The target is a Sushi domain-containing protein from Streptomyces.

Target sequence: MDLDEIPAEPPVRPPPPAPRELFGADCDTVIEGSLATATCQNGYPETDLLRLHVECDRWWDVDTDSAAVSLSPAGRTELTGRCWKEVRSAWVTHQRP

Starting binder sequence: SAAELREIDRLLADLMRMLREAERRRGGASPAAQEDLEMLQALARKVQRRRRAHPTGSRREIEDIFEFLYEGIEFLRRNFGVEPR

Predicted complex (target, then binder):
């Protein structure tokens, strides 16, 4: 009897990806001069708390952060923000309820 | 220059006076103009704080302040009927 044959252990499988990859409404953010508009649609099964953040170009202008907007599954919404002058950047953040 | 800085301070004082008068008239303005008035009030306070903390500035900063002041004054004149001095 040959003692060199040892049953192979099944390979260790990596865990599946974290569920947070199935979260976060799809948003399209457009900047036009002093206005920022984010159009969002939630194709995921969890409600998404959205905030629009706007950074202004001029030092004297006022950056803003919106209140949270709750977006249910299959929901669609629009968030807007503005500066007095040019918007430098704008983005949406996502938070689980 | 010193002359430019004195003129900035004069225009800022005038803008602050005009903002107070516009606030008294806000009920006669459109909702959009009222929102812009609130924003302009916040901006003017920010500029005032910067001027007190840093009373000199680069040419670019001076030009930026002038642009803000002239646009703010024109907004108040057109939307609230407040005249500059």
């Amino acid at each position: 009897m040959d003692l060199d044959e040892i049953p192979a252990e099944p390979p260790v499988r990596p865990p599946p990806p974290a569920p947070r990859e199935l979260f976060g409404a799809d948003c399209d953010t457009v900047i036009e001069g002093s206005l920022a508009t984010a159009t969002c649609q939630n194709g995921y099964p969890e409600t998404d708390l959205l905030r629009l953040h706007v950074e202004c170009d001029r030092w004297w202008d006022v950056d803003t952060d919106s209140a949270a907007v709750s977006l249910s599954p299959a929901g669609r919404t629009e968030l807007t923000g503005r500066c007095w002058k040019e918007v430098r950047s704008a983005w949406v953040t996502h938070q689980r309820p | 220059s010193a002359a430019e800085l004195r003129e900035i301070d004069r225009l800022l004082a005038d803008l602050m006076r005009m903002l107070r008068e516009a606030e008294r008239r806000r009920g006669g303005a459109s909702p959009a103009a009222q929102e812009d008035l609130e924003m302009l009030q916040a901006l003017a306070r920010k500029v005032q704080r910067r001027r007190r903390a840093h009373p000199t500035g680069s040419r670019r900063e001076i030009e930026d302040i002038f642009e803000f002041l002239y646009e703010g004054i024109e907004f108040l004149r057109r939307n609230f009927g407040v005249e500059p001095r």

All structures and outcomes described here are computed predictions, and none comes from an experiment.

## Trial 1: Position 65

Each trial is compared with the best design so far, called the reference, which at first is the starting binder. Swapped into it, Ile65→Gly leaves predicted binding about the same and is not kept. Ile65, on the binder's third helix, rests against target Trp59, which glycine only grazes. Meanwhile, the backbone of binder Asp64 gains a hydrogen bond to target Trp60, perhaps offsetting the lost packing.

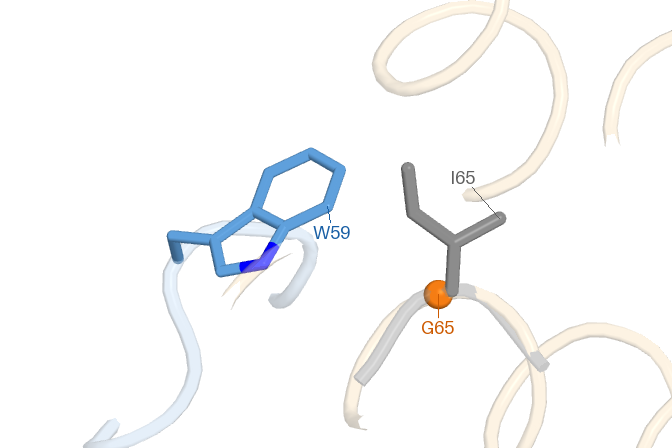
Ile65→Gly beside target Trp59, with the old side chain in gray, the new one in orange and the target in blue. Throughout, dashed lines are the polar contacts of just the one model drawn; the discussion ignores those that don't recur across predictions.

## Trial 2: Positions 36, 40, 67 and 71

With Asp36→Gly, Leu40→Ile, Glu67→Gly and Glu71→Gln, the binder's predicted grip loosens greatly. In the reference, Asp36 forms a salt bridge with target Arg82, Glu67 with target Arg58 and Lys85, and Glu71 with that same lysine, while Leu40 touches target Trp84. The variant cannot be placed reliably on the target. Removing the acids that face these basic residues is a plausible cause, though glycine may also destabilize the helices.

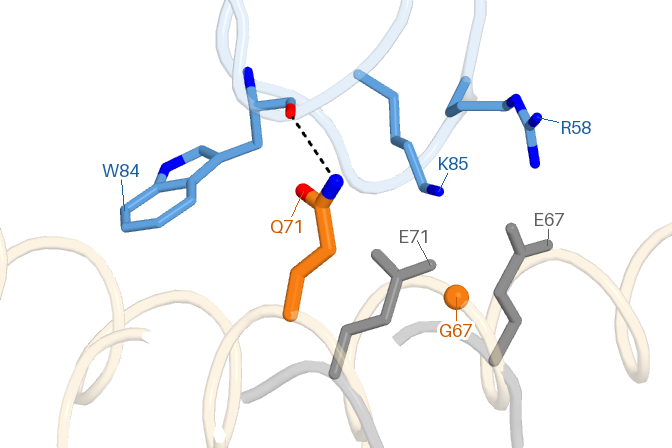
Glu71→Gln and Glu67→Gly, with target Arg58, Trp84 and Lys85.

## Trial 3: Position 46

In the model, Lys46→Trp appears to leave the binder worse at binding. From helix 2, Lys46 hydrogen-bonds to the target backbone at Trp59 and Asp61 and lies against target Trp60. The variant's binding geometry is uncertain, but a rigid indole probably cannot reach backbone oxygens as the flexible, amine-tipped lysine does.

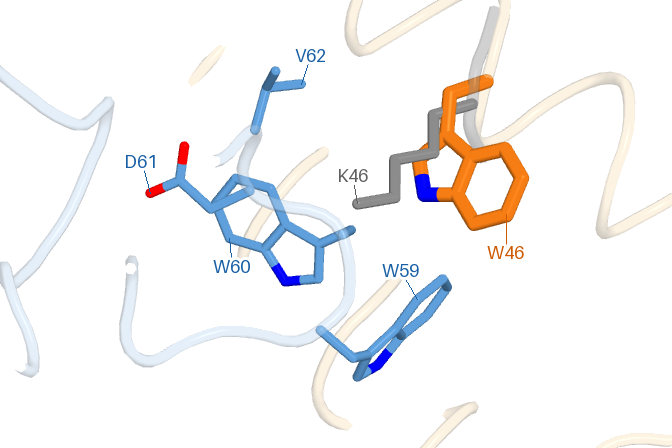
Lys46→Trp, with target Trp59, Trp60, Asp61 and Val62.

## Trial 4: Positions 35, 46, 50 and 67

Relative to the reference, Glu35→Arg, Lys46→Ser, Arg50→Lys and Glu67→Arg make a poorer predicted binder. Beforehand, Glu35 has no stable partner and Arg50 leans on target Trp59; afterward, there is no dependable complex to inspect. Serine may be too short to replace the hydrogen bonds of Lys46, and Arg67 may repel target Arg58 and Lys85, but the effects cannot be separated.

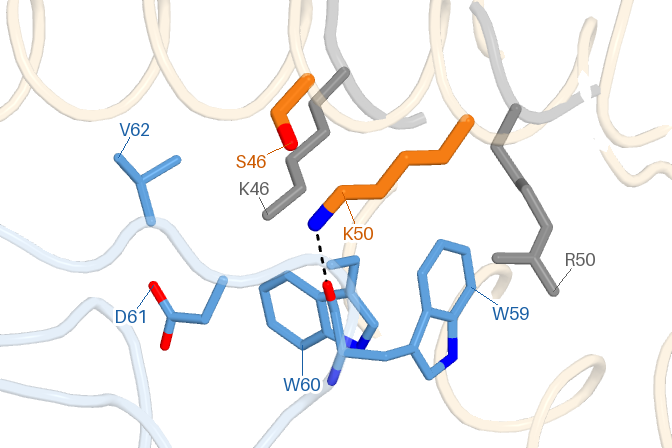
Lys46→Ser and Arg50→Lys, with target Trp59 through Val62.

## Trial 5: Positions 47, 50, 65 and 71

The variant carrying Val47→Ala, Arg50→Asp, Ile65→Gln and Glu71→Lys is expected to bind far more loosely than the reference. Val47, Arg50 and Ile65 all meet target Trp59, and Val47 also reaches target Trp60. Although the new contacts are unresolved, smaller or more polar replacements presumably cover these rings poorly, while Lys71 would turn attraction to target Lys85 into repulsion.

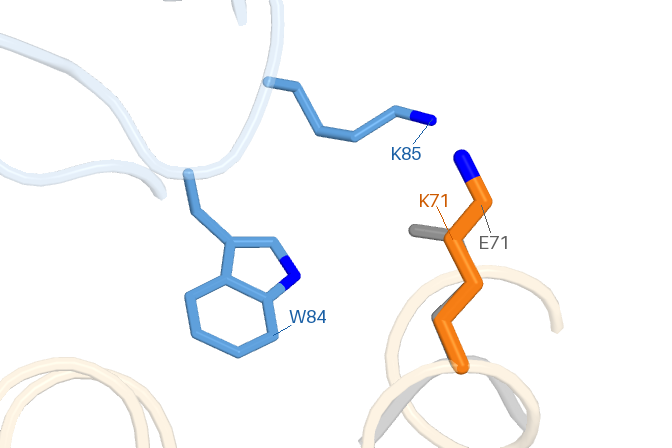
Glu71→Lys near target Trp84 and Lys85, with the variant superimposed on the reference pose.

## Trial 6: Positions 50 and 64

Together, Arg50→His and Asp64→Glu have a favorable computed effect on binding, and the variant becomes the reference. Histidine preserves the packing of Arg50 against target Trp59. Asp64 only skims target Arg58, Trp59 and Trp60, whereas glutamate, one methylene longer, hydrogen-bonds to Trp59. The added reach may explain the gain, although neither mutation is tested alone.

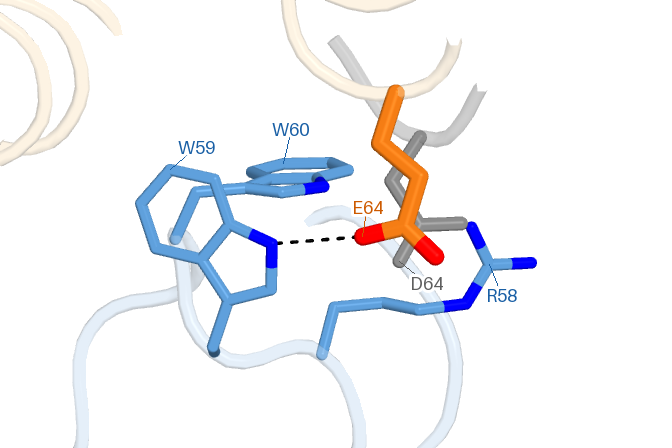
Asp64→Glu, with target Arg58, Trp59 and Trp60.

## Trial 7: Position 43

Introduced into the reference, Leu43→Trp severely impairs predicted binding. Leu43, on helix 2, nestles among target Trp60, Asp61, Val62 and Trp84. With tryptophan there, the model finds no convincing arrangement of the two proteins, which suggests that the site is too confined for so large a ring system.

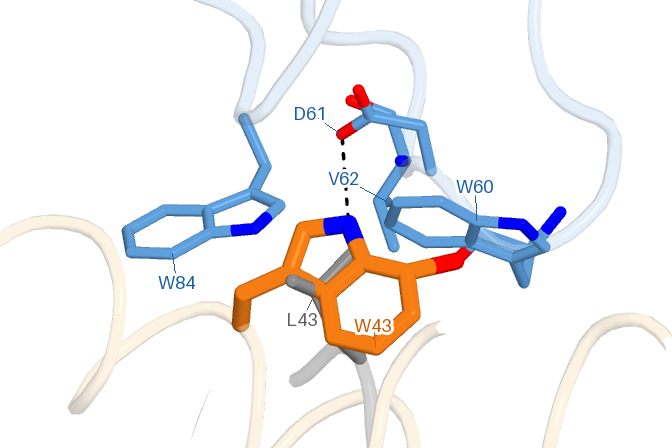
Leu43→Trp, with target Trp60, Asp61, Val62 and Trp84.

## Trial 8: Positions 39 and 65

With Met39→Ile and Ile65→Leu, the modelled hold on the target weakens. Met39 stretches from helix 2 across target Arg82, Cys83 and Trp84, but the shorter, branched isoleucine reaches only Trp84. Leu65 still touches target Trp59. Reduced coverage at position 39 is the visible loss, yet the altered shape at 65 could also matter.

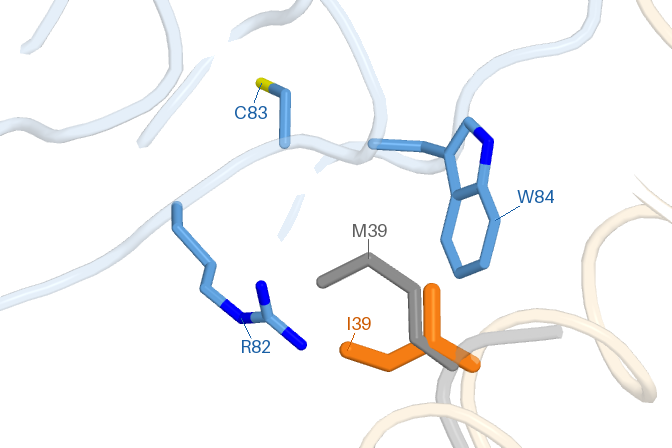
Met39→Ile, with target Arg82, Cys83 and Trp84.

## Trial 9: Position 43

In the model, Leu43→Asn appears to make the binder far better at binding, and it is carried forward. Asparagine gives up leucine's packing against target Val62 and Trp84, stays against Trp60 and Asp61, and hydrogen-bonds to Asp61 and the Val62 backbone. Nearby, binder Lys46 trades its bond to the target Asp61 backbone for contact with Val62. A site lined with tryptophan can still hold polar groups, and a compact amide, able to both donate and accept hydrogen bonds, seems to satisfy them.

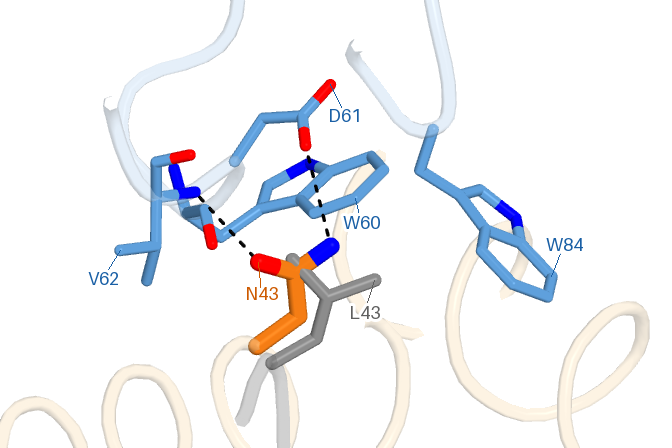
Leu43→Asn, with target Trp60, Asp61, Val62 and Trp84.

## Trial 10: Positions 39 and 50

Compared with the reference, Met39→Ile and His50→Tyr give a roughly equivalent predicted binder, so neither is retained. Ile39 loses target Cys83 but this time keeps Arg82 as well as Trp84. Tyr50 replaces histidine against target Trp59, and binder Glu67 loses its salt bridge to target Lys85. Read alongside trial 8, this suggests that any cost of Ile39 depends on the surrounding sequence.

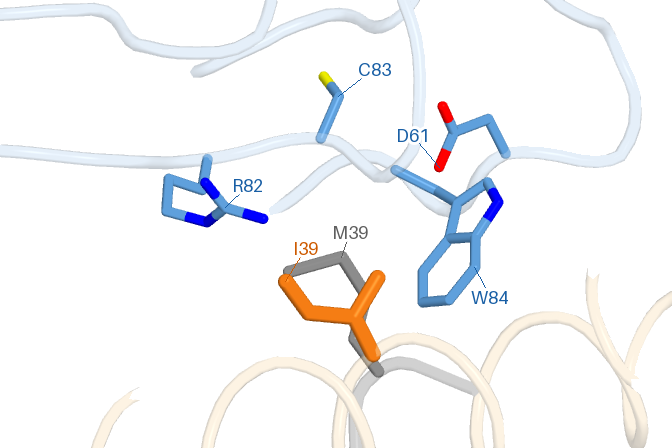
Met39→Ile, with target Asp61, Arg82, Cys83 and Trp84.

## Trial 11: Positions 40, 46, 71 and 75

A binder with Leu40→Tyr, Lys46→Arg, Glu71→Lys and Phe75→Ile is predicted to bind much more weakly. In the reference, Leu40 and Phe75 press on target Trp84, Lys46 bonds to the target Trp59 backbone, and Glu71 pairs with target Lys85. No trustworthy placement emerges for the variant. The charge reversal shared with trial 5 is one suspect, and disturbed packing around Trp84 is another.

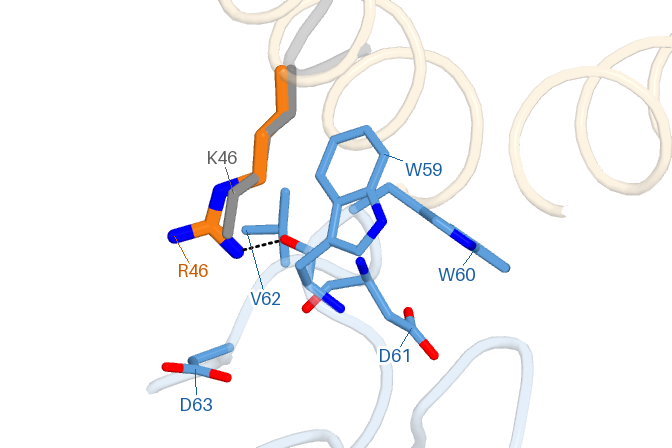
Lys46→Arg, with target Trp59 through Asp63.

## Trial 12: Position 61

The computed effect of Glu61→Gln is essentially nil, and the reference stands. Glu61, on helix 3, merely brushes target Trp59, and glutamine makes no lasting contact. The charge at this peripheral position appears to contribute little.

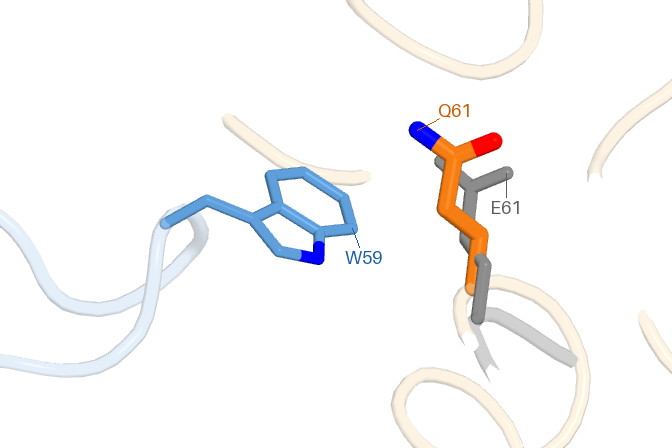
Glu61→Gln, with target Trp59.

## Trial 13: Positions 64, 65, 67 and 71

Placed in the reference, Glu64→Asn, Ile65→Val, Glu67→Asp and Glu71→Tyr impair predicted binding. Position 64 exchanges its hydrogen bond to target Trp59 for one from its own backbone to target Trp60, while Val65 stays against Trp59. Asp67 loses the salt bridges to target Arg58 and Lys85, and Tyr71 lies against target Trp60 and Lys85 without an ion pair. Because aspartate keeps the charge but not the contacts, length seems to matter at 67, though its share of the decline is unknown.

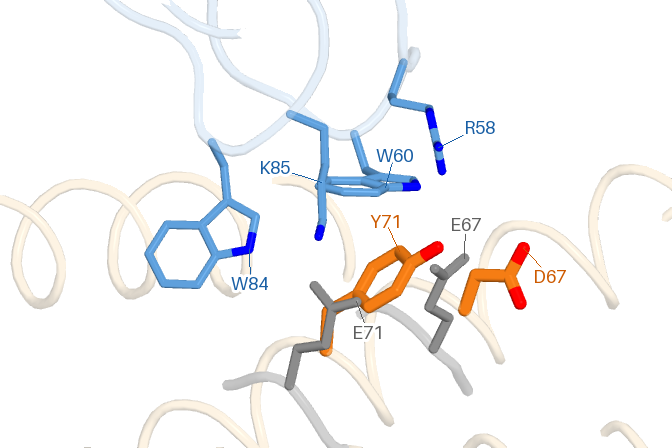
Glu71→Tyr and Glu67→Asp, with target Arg58, Trp60, Trp84 and Lys85.

## Trial 14: Position 43

The predicted grip of the Asn43→His variant loosens sharply. Histidine retains the hydrogen bonds to target Asp61 and the Val62 backbone, and adds packing against target Val62 and Trp84. Binder Asp36 also gains contact with Trp84, while binder Lys46 leaves Val62 and bonds again to the Asp61 backbone. These contacts do not explain the large loss. The bigger ring may fit with strain, so a busier interface need not be a better one.

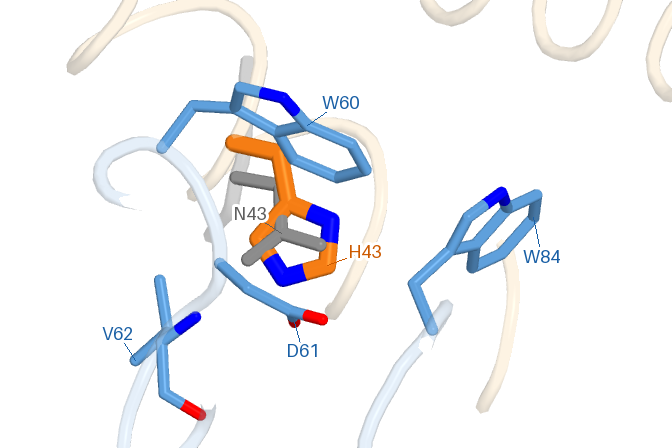
Asn43→His, with target Trp60, Asp61, Val62 and Trp84.

## Trial 15: Positions 57, 65, 68 and 73

As modelled, Gly57→Trp, Ile65→Gly, Phe68→Leu and Ile73→Met leave the binder better at binding, and all four enter the reference. Trp57 reaches target Trp59 from a binder loop where glycine had no steady contact. Gly65 withdraws most packing from Trp59, Leu68 takes over against target Trp60, and position 73 remains off the interface.

Binder Val47 and the Glu61 backbone gain contacts with Trp59. Binder Glu64 loses its earlier hydrogen bond to Trp59, though it bonds to that residue's backbone and now rests on target Arg58, and binder Asn43 loses its packing against target Asp61. Glycine, neutral in trial 1, may give Trp59 room to settle against the new tryptophan, but no single mutation can be credited.

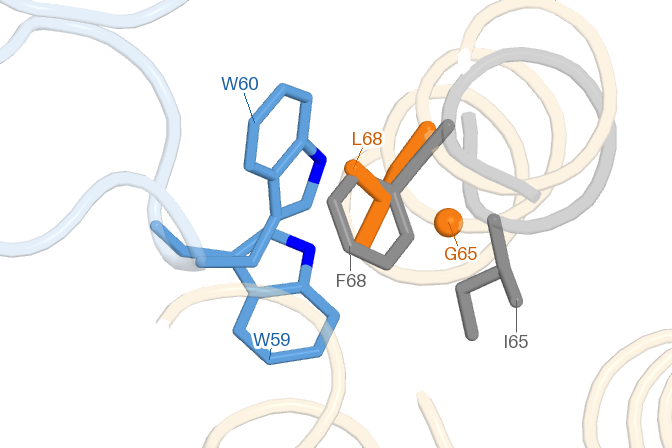
Ile65→Gly and Phe68→Leu, with target Trp59 and Trp60.

## Trial 16: Positions 64, 68, 69 and 71

Against the reference, Glu64→Gln, Leu68→Phe, Leu69→Phe and Glu71→Asp yield comparable predicted binding and are not adopted. Gln64 keeps glutamate's contacts while removing a negative charge near target Asp57. Phe68 still meets target Trp60, and position 69 remains without a partner. Position 71 swaps its salt bridge with target Lys85 for a hydrogen bond to target Trp84, and binder Glu67 also loses its bridge to Lys85. Relieved repulsion and lost attraction may roughly cancel.

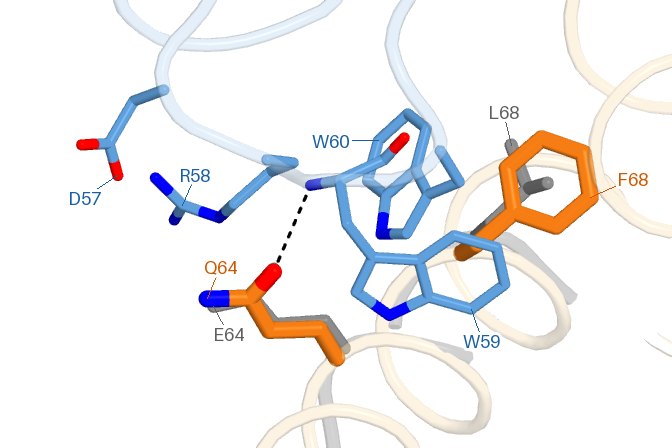
Glu64→Gln and Leu68→Phe, with target Asp57 through Trp60.

## Trial 17: Positions 43 and 67

With Asn43→Asp and Glu67→Asn, binding is expected to be looser than in the reference. Asp43 keeps the bond to the target Val62 backbone but sets a negative charge beside target Asp61, where asparagine made a hydrogen bond. Asn67 hydrogen-bonds to target Arg58 in place of the salt bridges with Arg58 and Lys85. Either electrostatic change could account for the decline.

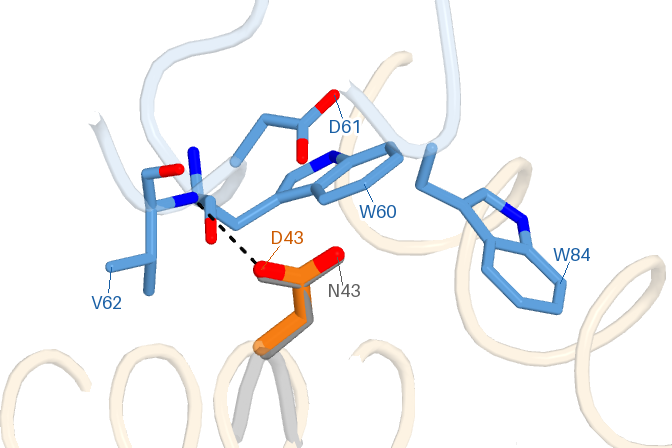
Asn43→Asp, with target Trp60, Asp61, Val62 and Trp84.

## The final design and what the target favors

The best design is that of trial 15, predicted to bind far better than the start and with a confidently modelled interface. It carries Leu43→Asn, Arg50→His, Gly57→Trp, Asp64→Glu, Ile65→Gly, Phe68→Leu and Ile73→Met.

Final binder sequence: SAAELREIDRLLADLMRMLREAERRRGGASPAAQEDLEMLQANARKVQRHRRAHPTWSRREIEEGFELLYEGMEFLRRNFGVEPR

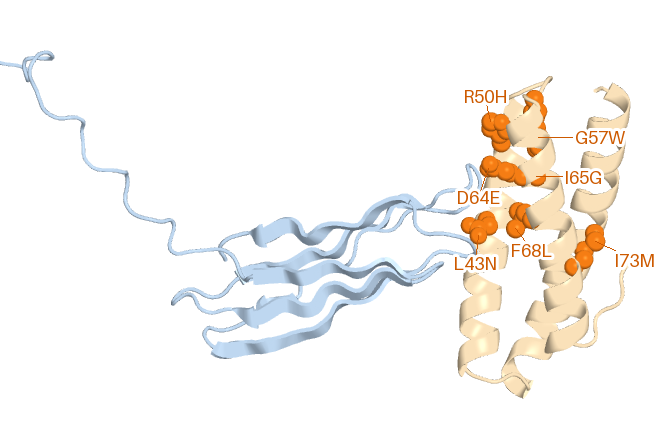
The final complex, with the target in pale blue, the binder in pale orange and side chains that differ from the start as orange spheres.

The predictions favor a binder that covers the tryptophans in the target's loops while satisfying the polar groups beside them. The clearest preference is for a small, neutral amide at binder position 43, bonded to target Asp61 and the Val62 backbone, with a flexible Lys46 reaching the target backbone nearby.

Around this center, the models favor nonpolar or aromatic surfaces: binder Val47, His50 and Trp57 against target Trp59, leucine or phenylalanine at 68 against target Trp60, and Met39, Leu40 and Phe75 against target Trp84. A long polar side chain suits position 64, and 65 can be as small as glycine. Binder Asp36, Glu67 and Glu71 complement target Arg82, Arg58 and Lys85. Most of these assignments rest on modelled contacts and combined mutations, so they are less certain.

The predictions argue against bulky rings at 43 and tryptophan at 46 and, more tentatively, against an acid at 43 or removing or reversing the charges that face the target's basic residues.